# Reshaping a nanobody against peptidyl-tRNA hydrolase

A tryptophan in a loop between two helices is the landmark of this site on an animal peptidyl-tRNA hydrolase. All structures and binding outcomes described here were computed, and none was measured.

Target sequence: MAALVQYVVLRKDLQTGLGWPLGALIAQACHAATAVIHLHYEHPNTRAYLQQLDSMHKVVLEVADELTLTSLSETLNQAGIDHKLWMEQPENIATCIALRPYVKEEVHKYVKKFKLMK

Starting nanobody: DVQLVESGGGLVQAGGSLRLSCAASGFTFSSSTMYWGRQAPGKGREWVSGIGPNSGGAAYASSVKGRFTISRDNAKNTLYLQMNNLKPEDTALYYCARYEFYGGLLTAYWGQGTQVTVSS

The predicted pose of the binder on its target:
Amino acid sequence: MAALVQYVVLRKDLQTGLGWPLGALIAQACHAATAVIHLHYEHPNTRAYLQQLDSMHKVVLEVADELTLTSLSETLNQAGIDHKLWMEQPENIATCIALRPYVKEEVHKYVKKFKLMK
Amino acid sequence: DVQLVESGGGLVQAGGSLRLSCAASGFTFSSSTMYWGRQAPGKGREWVSGIGPNSGGAAYASSVKGRFTISRDNAKNTLYLQMNNLKPEDTALYYCARYEFYGGLLTAYWGQGTQVTVSS
């Protein structure tokens, strides 16, 4: 569905600061995206998103550090925007946020300042 | 066998400084991402800081950014944590950790830790 998108926000400093390999970074996004879909499986937008198995859209954005990521999660919590903040175990490191599927215009203002993950 | 031995902890007044060391052996230190974590009484472990392989960059938990500095000396196989402007909430057992990535999974190896107590 072109109208539904899943935003994923990943900490860039895991790569640039901690030297995490690409596979570990991709796993964080997969963890968060899988978890948020499960948590909000019954939401109509999640169900509609999942019915388009050949045309799902995700946008992967980057943030510079942990504070920016956790501040975003707090903002989303206060706005009632459904998301998952992934905490990588065993160290309990905040790594990634995934929103459930939304119409882009409903959530754009919360993520518009972040760049695409490169 | 991997060994991680922390030292440099102690009792310090709020506003003070300490420098922690972690002596590492049993693996190629220079190619490993190294971490400091801490555990306060009755709480779960908290990630504090990490430093990438070689002369890699560093990352910090928001609670310590600007006050703590992680560094490494690859010639001495030693990891450091300079802790400045210490606060009572920094009181914890501090440990160093080595992460190993296997198939996208993190596997951590831990030291025994060194106690830091910050009095008000």
């Amino acid at each position: 569905m072109a109208a539904l998108v899943q935003y994923v926000v990943l900490r860039k400093d895991l790569q640039t600061g901690l030297g995490w390999p690409l596979g570990a970074l991709i796993a964080q996004a997969c963890h968060a995206a899988t978890a948020v879909i499960h948590l909000h499986y019954e939401h109509p937008n999640t169900r509609a998103y999942l019915q388009q198995l050949d045309s799902m859209h995700k946008v992967v954005l980057e943030v510079a550090d942990e504070l920016t990521l956790t501040s975003l999660s707090e903002t989303l919590n206060q706005a009632g925007i459904d998301h998952k903040l992934w905490m990588e175990q065993p160290e309990n490191i905040a790594t990634c946020i995934a929103l459930r599927p939304y119409v882009k215009e409903e959530v754009h203002k919360y993520v518009k300042k972040f760049k695409l993950m490169k | 066998d991997v060994q991680l031995v922390e030292s440099g902890g102690g009792l310090v007044q709020a506003g003070g400084s300490l420098r922690l060391s972690c002596a590492a052996s049993g693996f190629t230190f220079s190619s490993s991402t190294m971490y400091w974590g801490r555990q306060a009484p009755g709480k779960g472990r908290e990630w504090v800081s990490g430093i990438g392989p070689n002369s890699g960059g560093a990352a910090y938990a928001s609670s310590v950014k600007g006050r703590f500095t992680i560094s490494r000396d690859n010639a001495k196989n030693t990891l450091y944590l300079q802790m400045n402007n210490l606060k009572p909430e920094d009181t914890a057992l501090y440990y160093c950790a080595r992460y190993e990535f296997y198939g996208g999974l993190l596997t951590a190896y831990w030291g025994q830790g060194t106690q830091v107590t910050v009095s008000s």

Numbering is sequential along each chain, not by an antibody scheme. At the start, the target's tryptophan, W20, met binder Y35 and F101, while CDR2 lay along target G17 and L18. Every mutation below was in the binder, and each step was built on and compared with the best design so far.

## Step 1: L to I at position 106

Changing L to I at position 106 in CDR3 ranked higher and was kept. Leucine had only grazed target E88 and P90, whereas isoleucine rested against W20 and E88. Branching nearer the backbone probably fitted the tryptophan better. Binder Y99 also reached W20, although binder S62 lost a hydrogen bond to target E66.

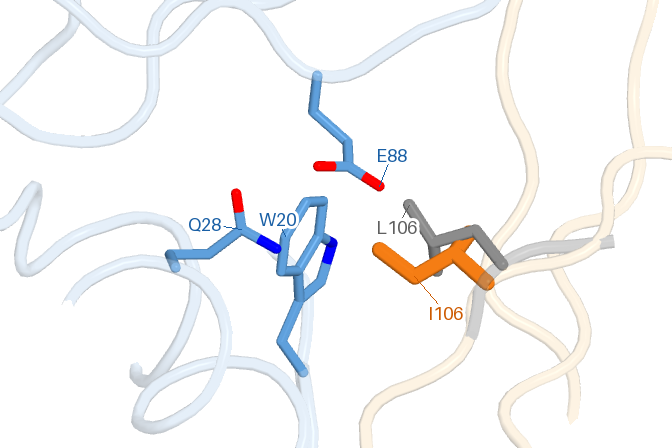
L to I at position 106 near target W20, Q28 and E88, with the old side chain gray, the new one orange and the target blue. Here and below, any dashes link polar atoms that lie close in one sampled model; the text goes by what most predictions agree on, which may be fewer bonds.

## Step 2: G to Y at position 50

G to Y at position 50 in CDR2 ranked far lower and was dropped. Glycine had brushed target L18, and the mutant could not be placed reliably on the target. There was probably no room for a ring.

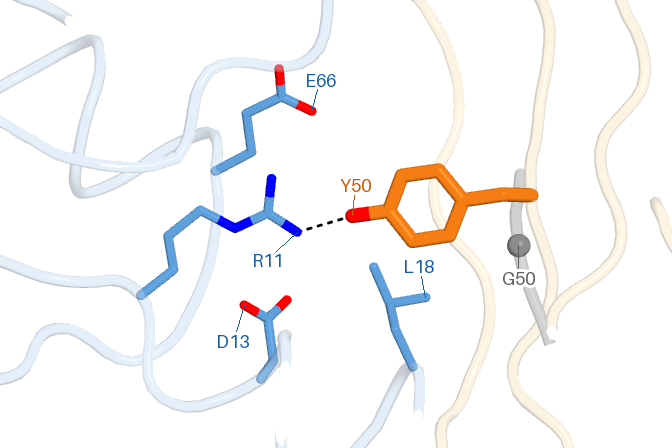
G to Y at position 50, with target R11, D13, L18 and E66.

## Step 3: Y to N at position 99, F to V at position 101

These CDR3 mutations together were predicted to bind worse and were discarded. Y99 had covered target W20, E91 and I93, but asparagine only skimmed E91. F101 had covered target W20, P21 and A24, while valine scarcely reached the last two. Either loss of aromatic surface could have contributed.

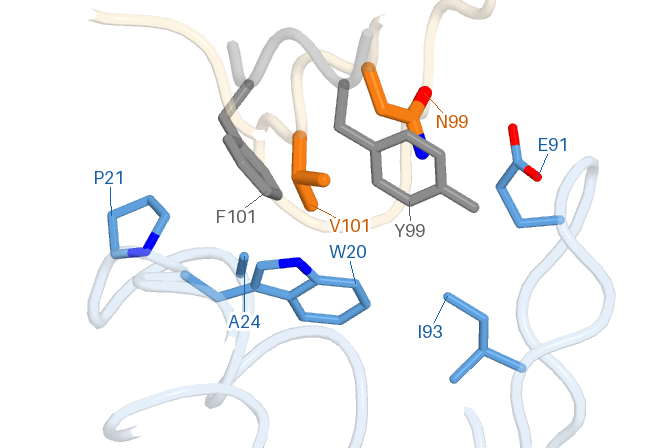
Y to N at position 99 and F to V at position 101, with target W20, P21, A24, E91 and I93.

## Step 4: F to V at position 101

Alone, F to V at position 101 came out behind in the prediction, so phenylalanine stayed. Valine held target A24 but gave up W20 and P21, and binder Y99 lost contact with target W20 and I93. Hydrophobicity was apparently insufficient without the ring's reach.

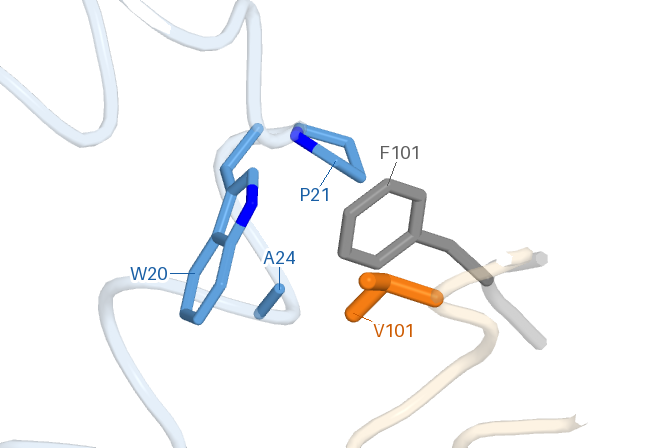
F to V at position 101 beside target W20, P21 and A24.

## Step 5: G to T at position 52, G to L at position 57

This CDR2 pair ranked lower and was set aside. Both glycines had formed backbone hydrogen bonds with target G17. Instead, threonine leaned on target L18 and leucine on T16 and G17. The added packing seemingly did not repay the lost backbone pairing.

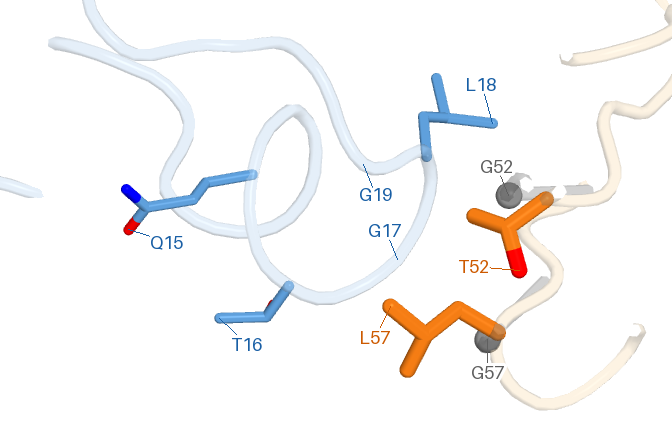
G to T at position 52 and G to L at position 57, along target T16, G17 and L18.

## Step 6: Y to R at position 35, G to A at position 103

The model made this double mutant far less likely to bind, and it was rejected. Y35 in CDR1 had lain against target L18 and I93 and hydrogen-bonded to W20, while G103 in CDR3 had grazed target G23 and A24. No dependable complex emerged afterward. A charge among hydrophobic residues is a plausible cause, but neither mutation was isolated.

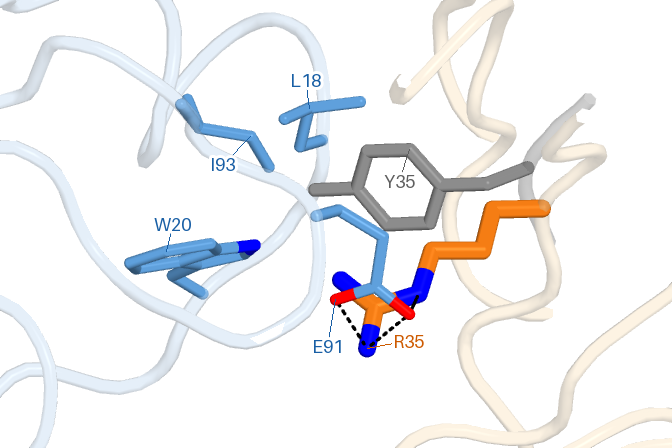
Y to R at position 35 among target L18, W20, E91 and I93.

## Step 7: Y to Q at position 35, G to E at position 52

Together these mutations were predicted to be harmful, and neither was kept. Glutamine only brushed target L18 and W20, without tyrosine's hydrogen bond. Glutamate traded glycine's backbone bond to target G17 for contact with L18. Both changes may have loosened the hold on this stretch.

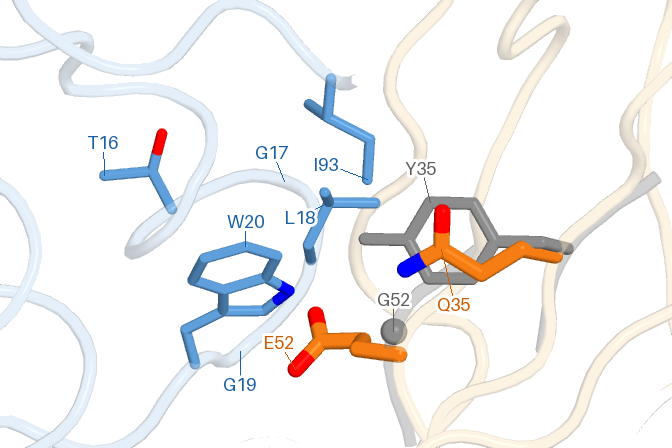
Y to Q at position 35 and G to E at position 52, with target G17, L18, W20 and I93.

## Step 8: T to V at position 33

T to V at position 33 in CDR1 was predicted to be harmless, ranking about level, and was not adopted. Threonine had touched target L18 and hydrogen-bonded to its backbone. Valine, similar in shape but lacking the hydroxyl, only skimmed L18 and W20. Binder G52 also lost its bond to target G17, and binder K65 its salt bridge to target D65. The contacts do not explain why these losses were tolerated.

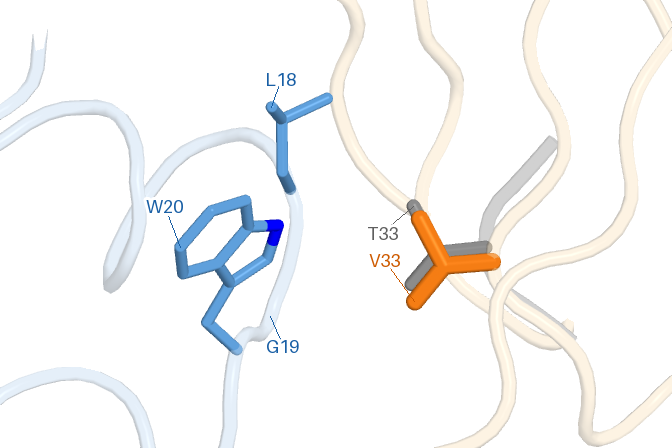
T to V at position 33 beside target L18, G19 and W20.

## Step 9: G to Y at position 52, G to L at position 103

Enlarging both glycines ranked far lower, so they remained. G52 had paired with the backbone of target G17, and G103 had sat lightly against target G23 and A24. The mutant had no trustworthy placement, possibly because one or both side chains crowded the target.

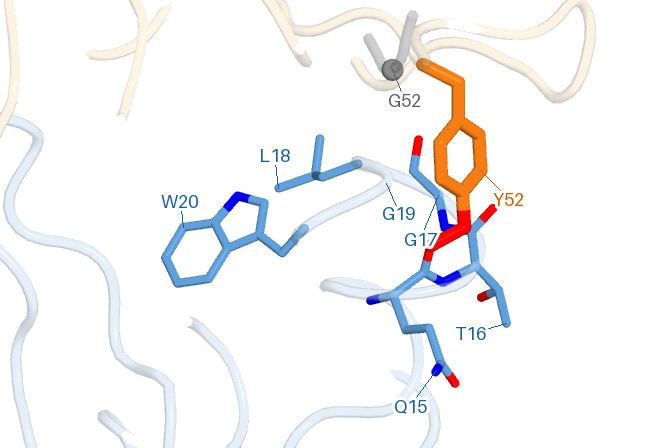
G to Y at position 52 against target Q15 through W20.

## Step 10: G to T at position 57, F to V at position 101

This combination came out far behind in the prediction and was dropped. G57 had bonded to target G17 and F101 had spanned target W20, P21 and A24, but the new contacts could not be assigned. Valine alone had cost less in step 4, suggesting that threonine added to the damage.

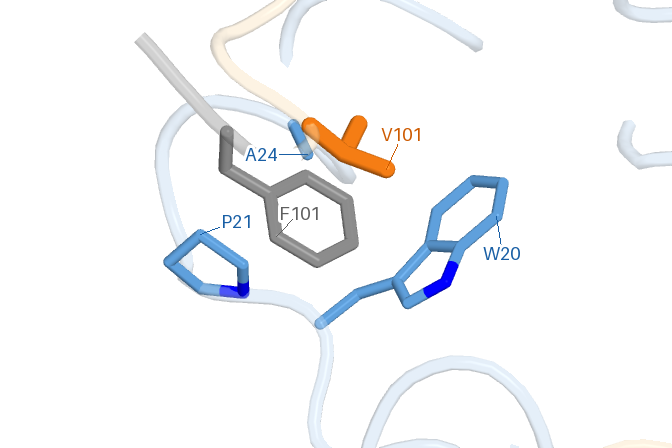
F to V at position 101, with target W20, P21 and A24.

## Step 11: T to F at position 33, G to N at position 57

Predicted binding was far worse with this pair, which was discarded. T33 and G57 had hydrogen-bonded to the target backbone at L18 and G17 respectively, and the mutant found no convincing position. Larger side chains may have prevented that close approach.

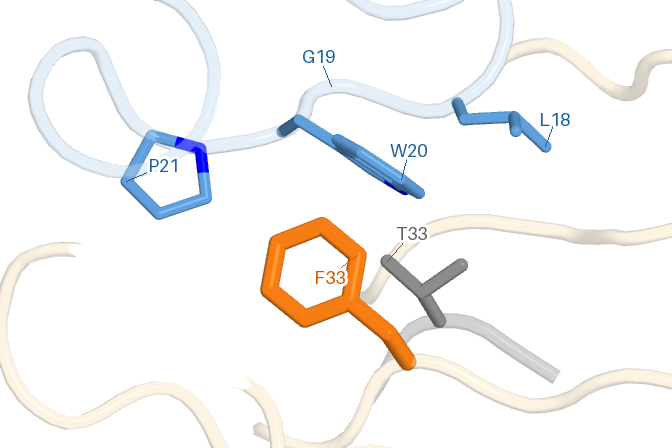
T to F at position 33 near target L18, G19, W20 and P21.

## Step 12: Y to N at position 99, A to S at position 108

These CDR3 mutations came out ahead in the prediction, and both were carried forward. Y99 had rested on target W20, E91 and I93, and A108 on target P90. Both replacements hydrogen-bonded to target E91, an acidic residue suited to small polar donors. Binder R45 gained a backbone hydrogen bond to target N92, while binder Y35 shifted from target L18 and W20 to E91. The same asparagine had been in the losing pair of step 3, so a paired result says little about either member.

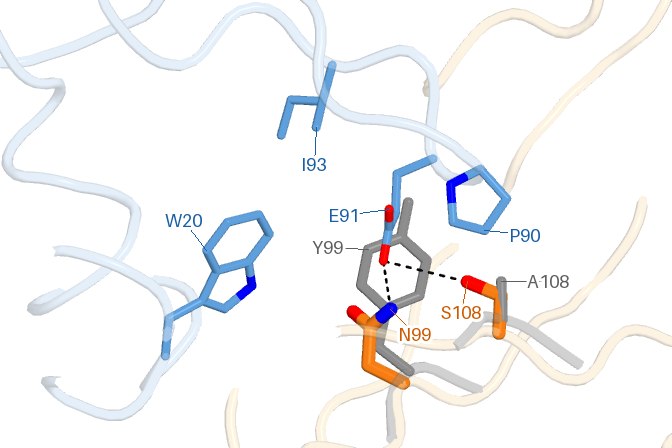
Y to N at position 99 and A to S at position 108, with target W20, P90, E91 and I93.

## Step 13: G to L at position 104, I to M at position 106

This CDR3 pair ranked far lower and was not retained. G104 had skimmed target G23, A24 and A27, but leucine found no lasting contact. Methionine replaced isoleucine's packing against target W20, A24 and E88 with glancing contacts at W20 and E88 through E91. A compact fit was probably lost, though the blame cannot be divided.

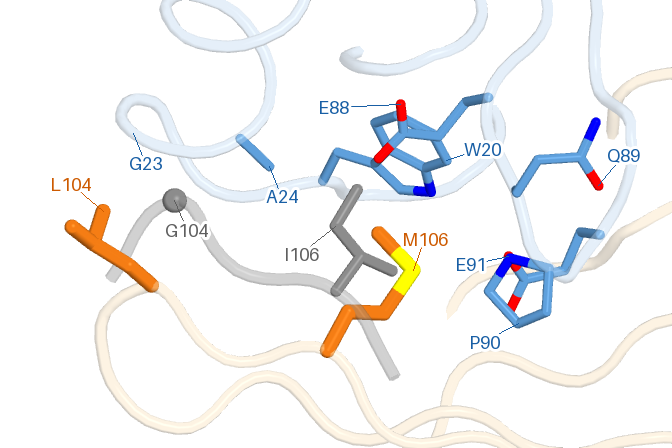
G to L at position 104 and I to M at position 106, with target W20, G23, A24 and E88 through E91.

## Step 14: Y to F at position 35, F to Y at position 101

Exchanging these aromatics was predicted to be very harmful, and the originals stayed. Y35 had been lying against target E91, and F101 against target W20, P21 and A24. The mutant's placement was uncertain. Removing one hydroxyl, or adding the other to a hydrophobic patch, could have been responsible.

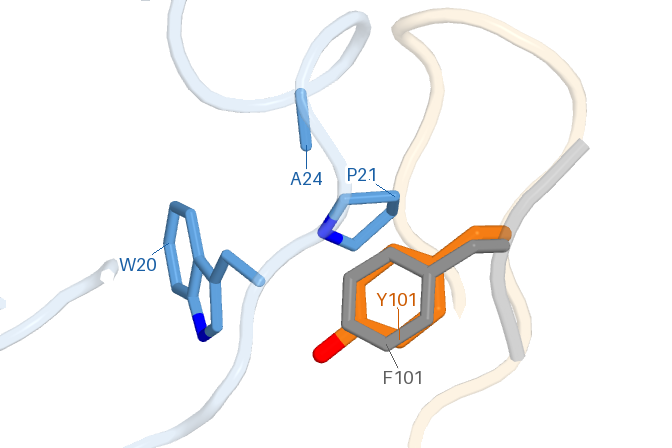
F to Y at position 101 beside target W20, P21 and A24.

## Step 15: G to D at position 57, I to N at position 106

By the model, these polar replacements were far less likely to bind, and they were rejected. G57 had paired with target G17, and I106 had covered target W20, A24 and E88. No reliable complex remained, perhaps because aspartate disturbed the backbone pairing or asparagine suited the tryptophan poorly.

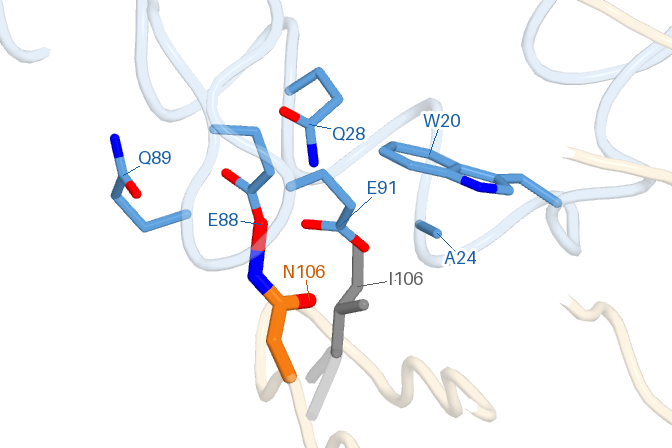
I to N at position 106 near target W20, A24, Q28 and E88.

## Step 16: A to G at position 58, N to V at position 99

This pair ranked higher and became the best design so far. Position 58 in CDR2 grazed target G17 before and after, while valine gave up asparagine's bond to target E91 and made no persistent contact. Those contacts do not explain the gain. It may have been indirect, since binder Y35 recovered its packing against target L18 and its hydrogen bond to W20, although other contacts, including binder R45 to target N92, were lost.

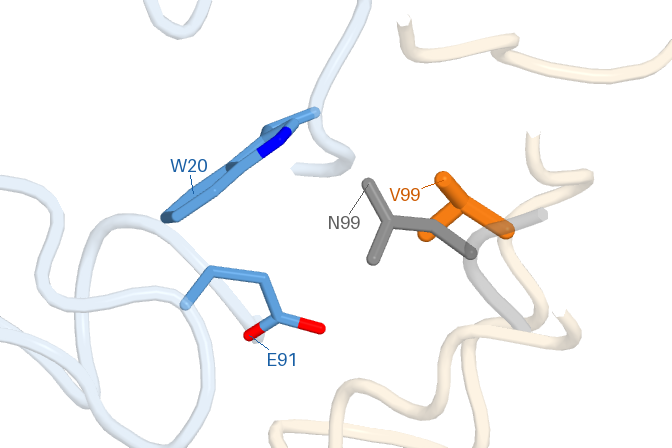
N to V at position 99, with target W20 and E91.

## Step 17: A to W at position 59

A to W at position 59 in CDR2 was predicted to bind far worse and was dropped. Alanine had nestled against target D13 and L18, whereas the mutant could not be positioned with confidence. The space probably admitted a methyl group but not an indole.

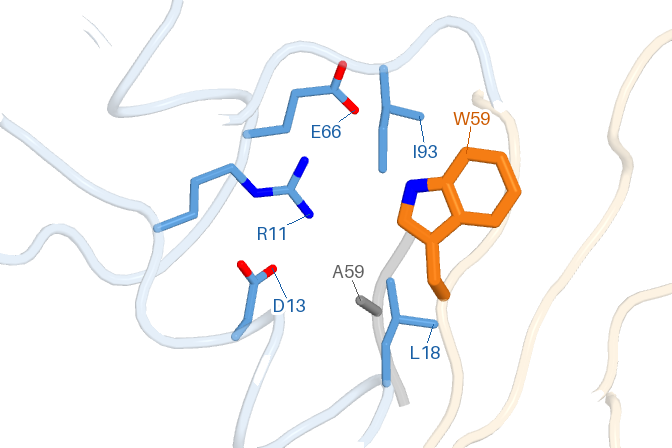
A to W at position 59 among target R11, D13, L18, E66 and I93.

## The resulting design and what the target wants

The best design overall came from step 16 and ranked far higher than the start, with a confidently predicted interface. It carried A to G at position 58, Y to V at position 99, L to I at position 106 and A to S at position 108.

Final nanobody: DVQLVESGGGLVQAGGSLRLSCAASGFTFSSSTMYWGRQAPGKGREWVSGIGPNSGGGAYASSVKGRFTISRDNAKNTLYLQMNNLKPEDTALYYCARVEFYGGLITSYWGQGTQVTVSS

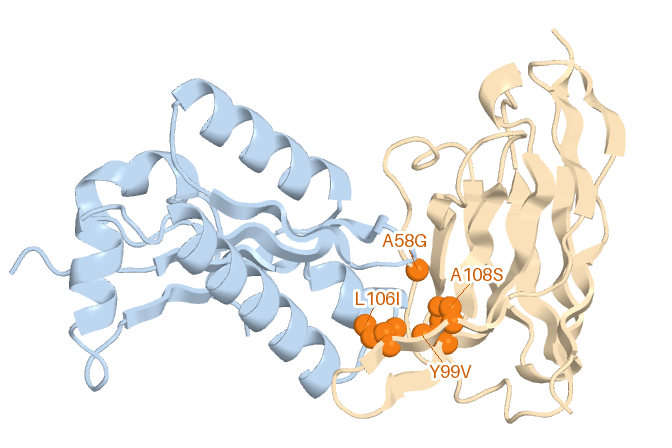
The final complex, with the target pale blue, the binder pale orange and side chains that differ from the start as orange spheres.

The predictions favored surrounding target W20 with a phenylalanine ring at binder position 101, a branched isoleucine at 106 and a hydrogen-bonding tyrosine at 35. Single mutations supported the first two choices. Around target G17 and L18, they favored small binder residues: glycine at 50, 52 and 57, alanine at 59, and threonine or valine at 33.

In the framework, binder W47 covered target L18, E91 and I93, while binder S62 and K65 supplied polar partners for target E66 and D65, though none of the three was varied. Binder S108 offered a hydroxyl to target E91, and position 99 did not need a ring.

The predictions argued against bulk at binder positions 50 and 59 and against shrinking F101. Less directly, through paired mutations, they also disfavored replacing the glycines at 52, 57, 103 and 104, or putting charged or amide side chains at 35 and 106.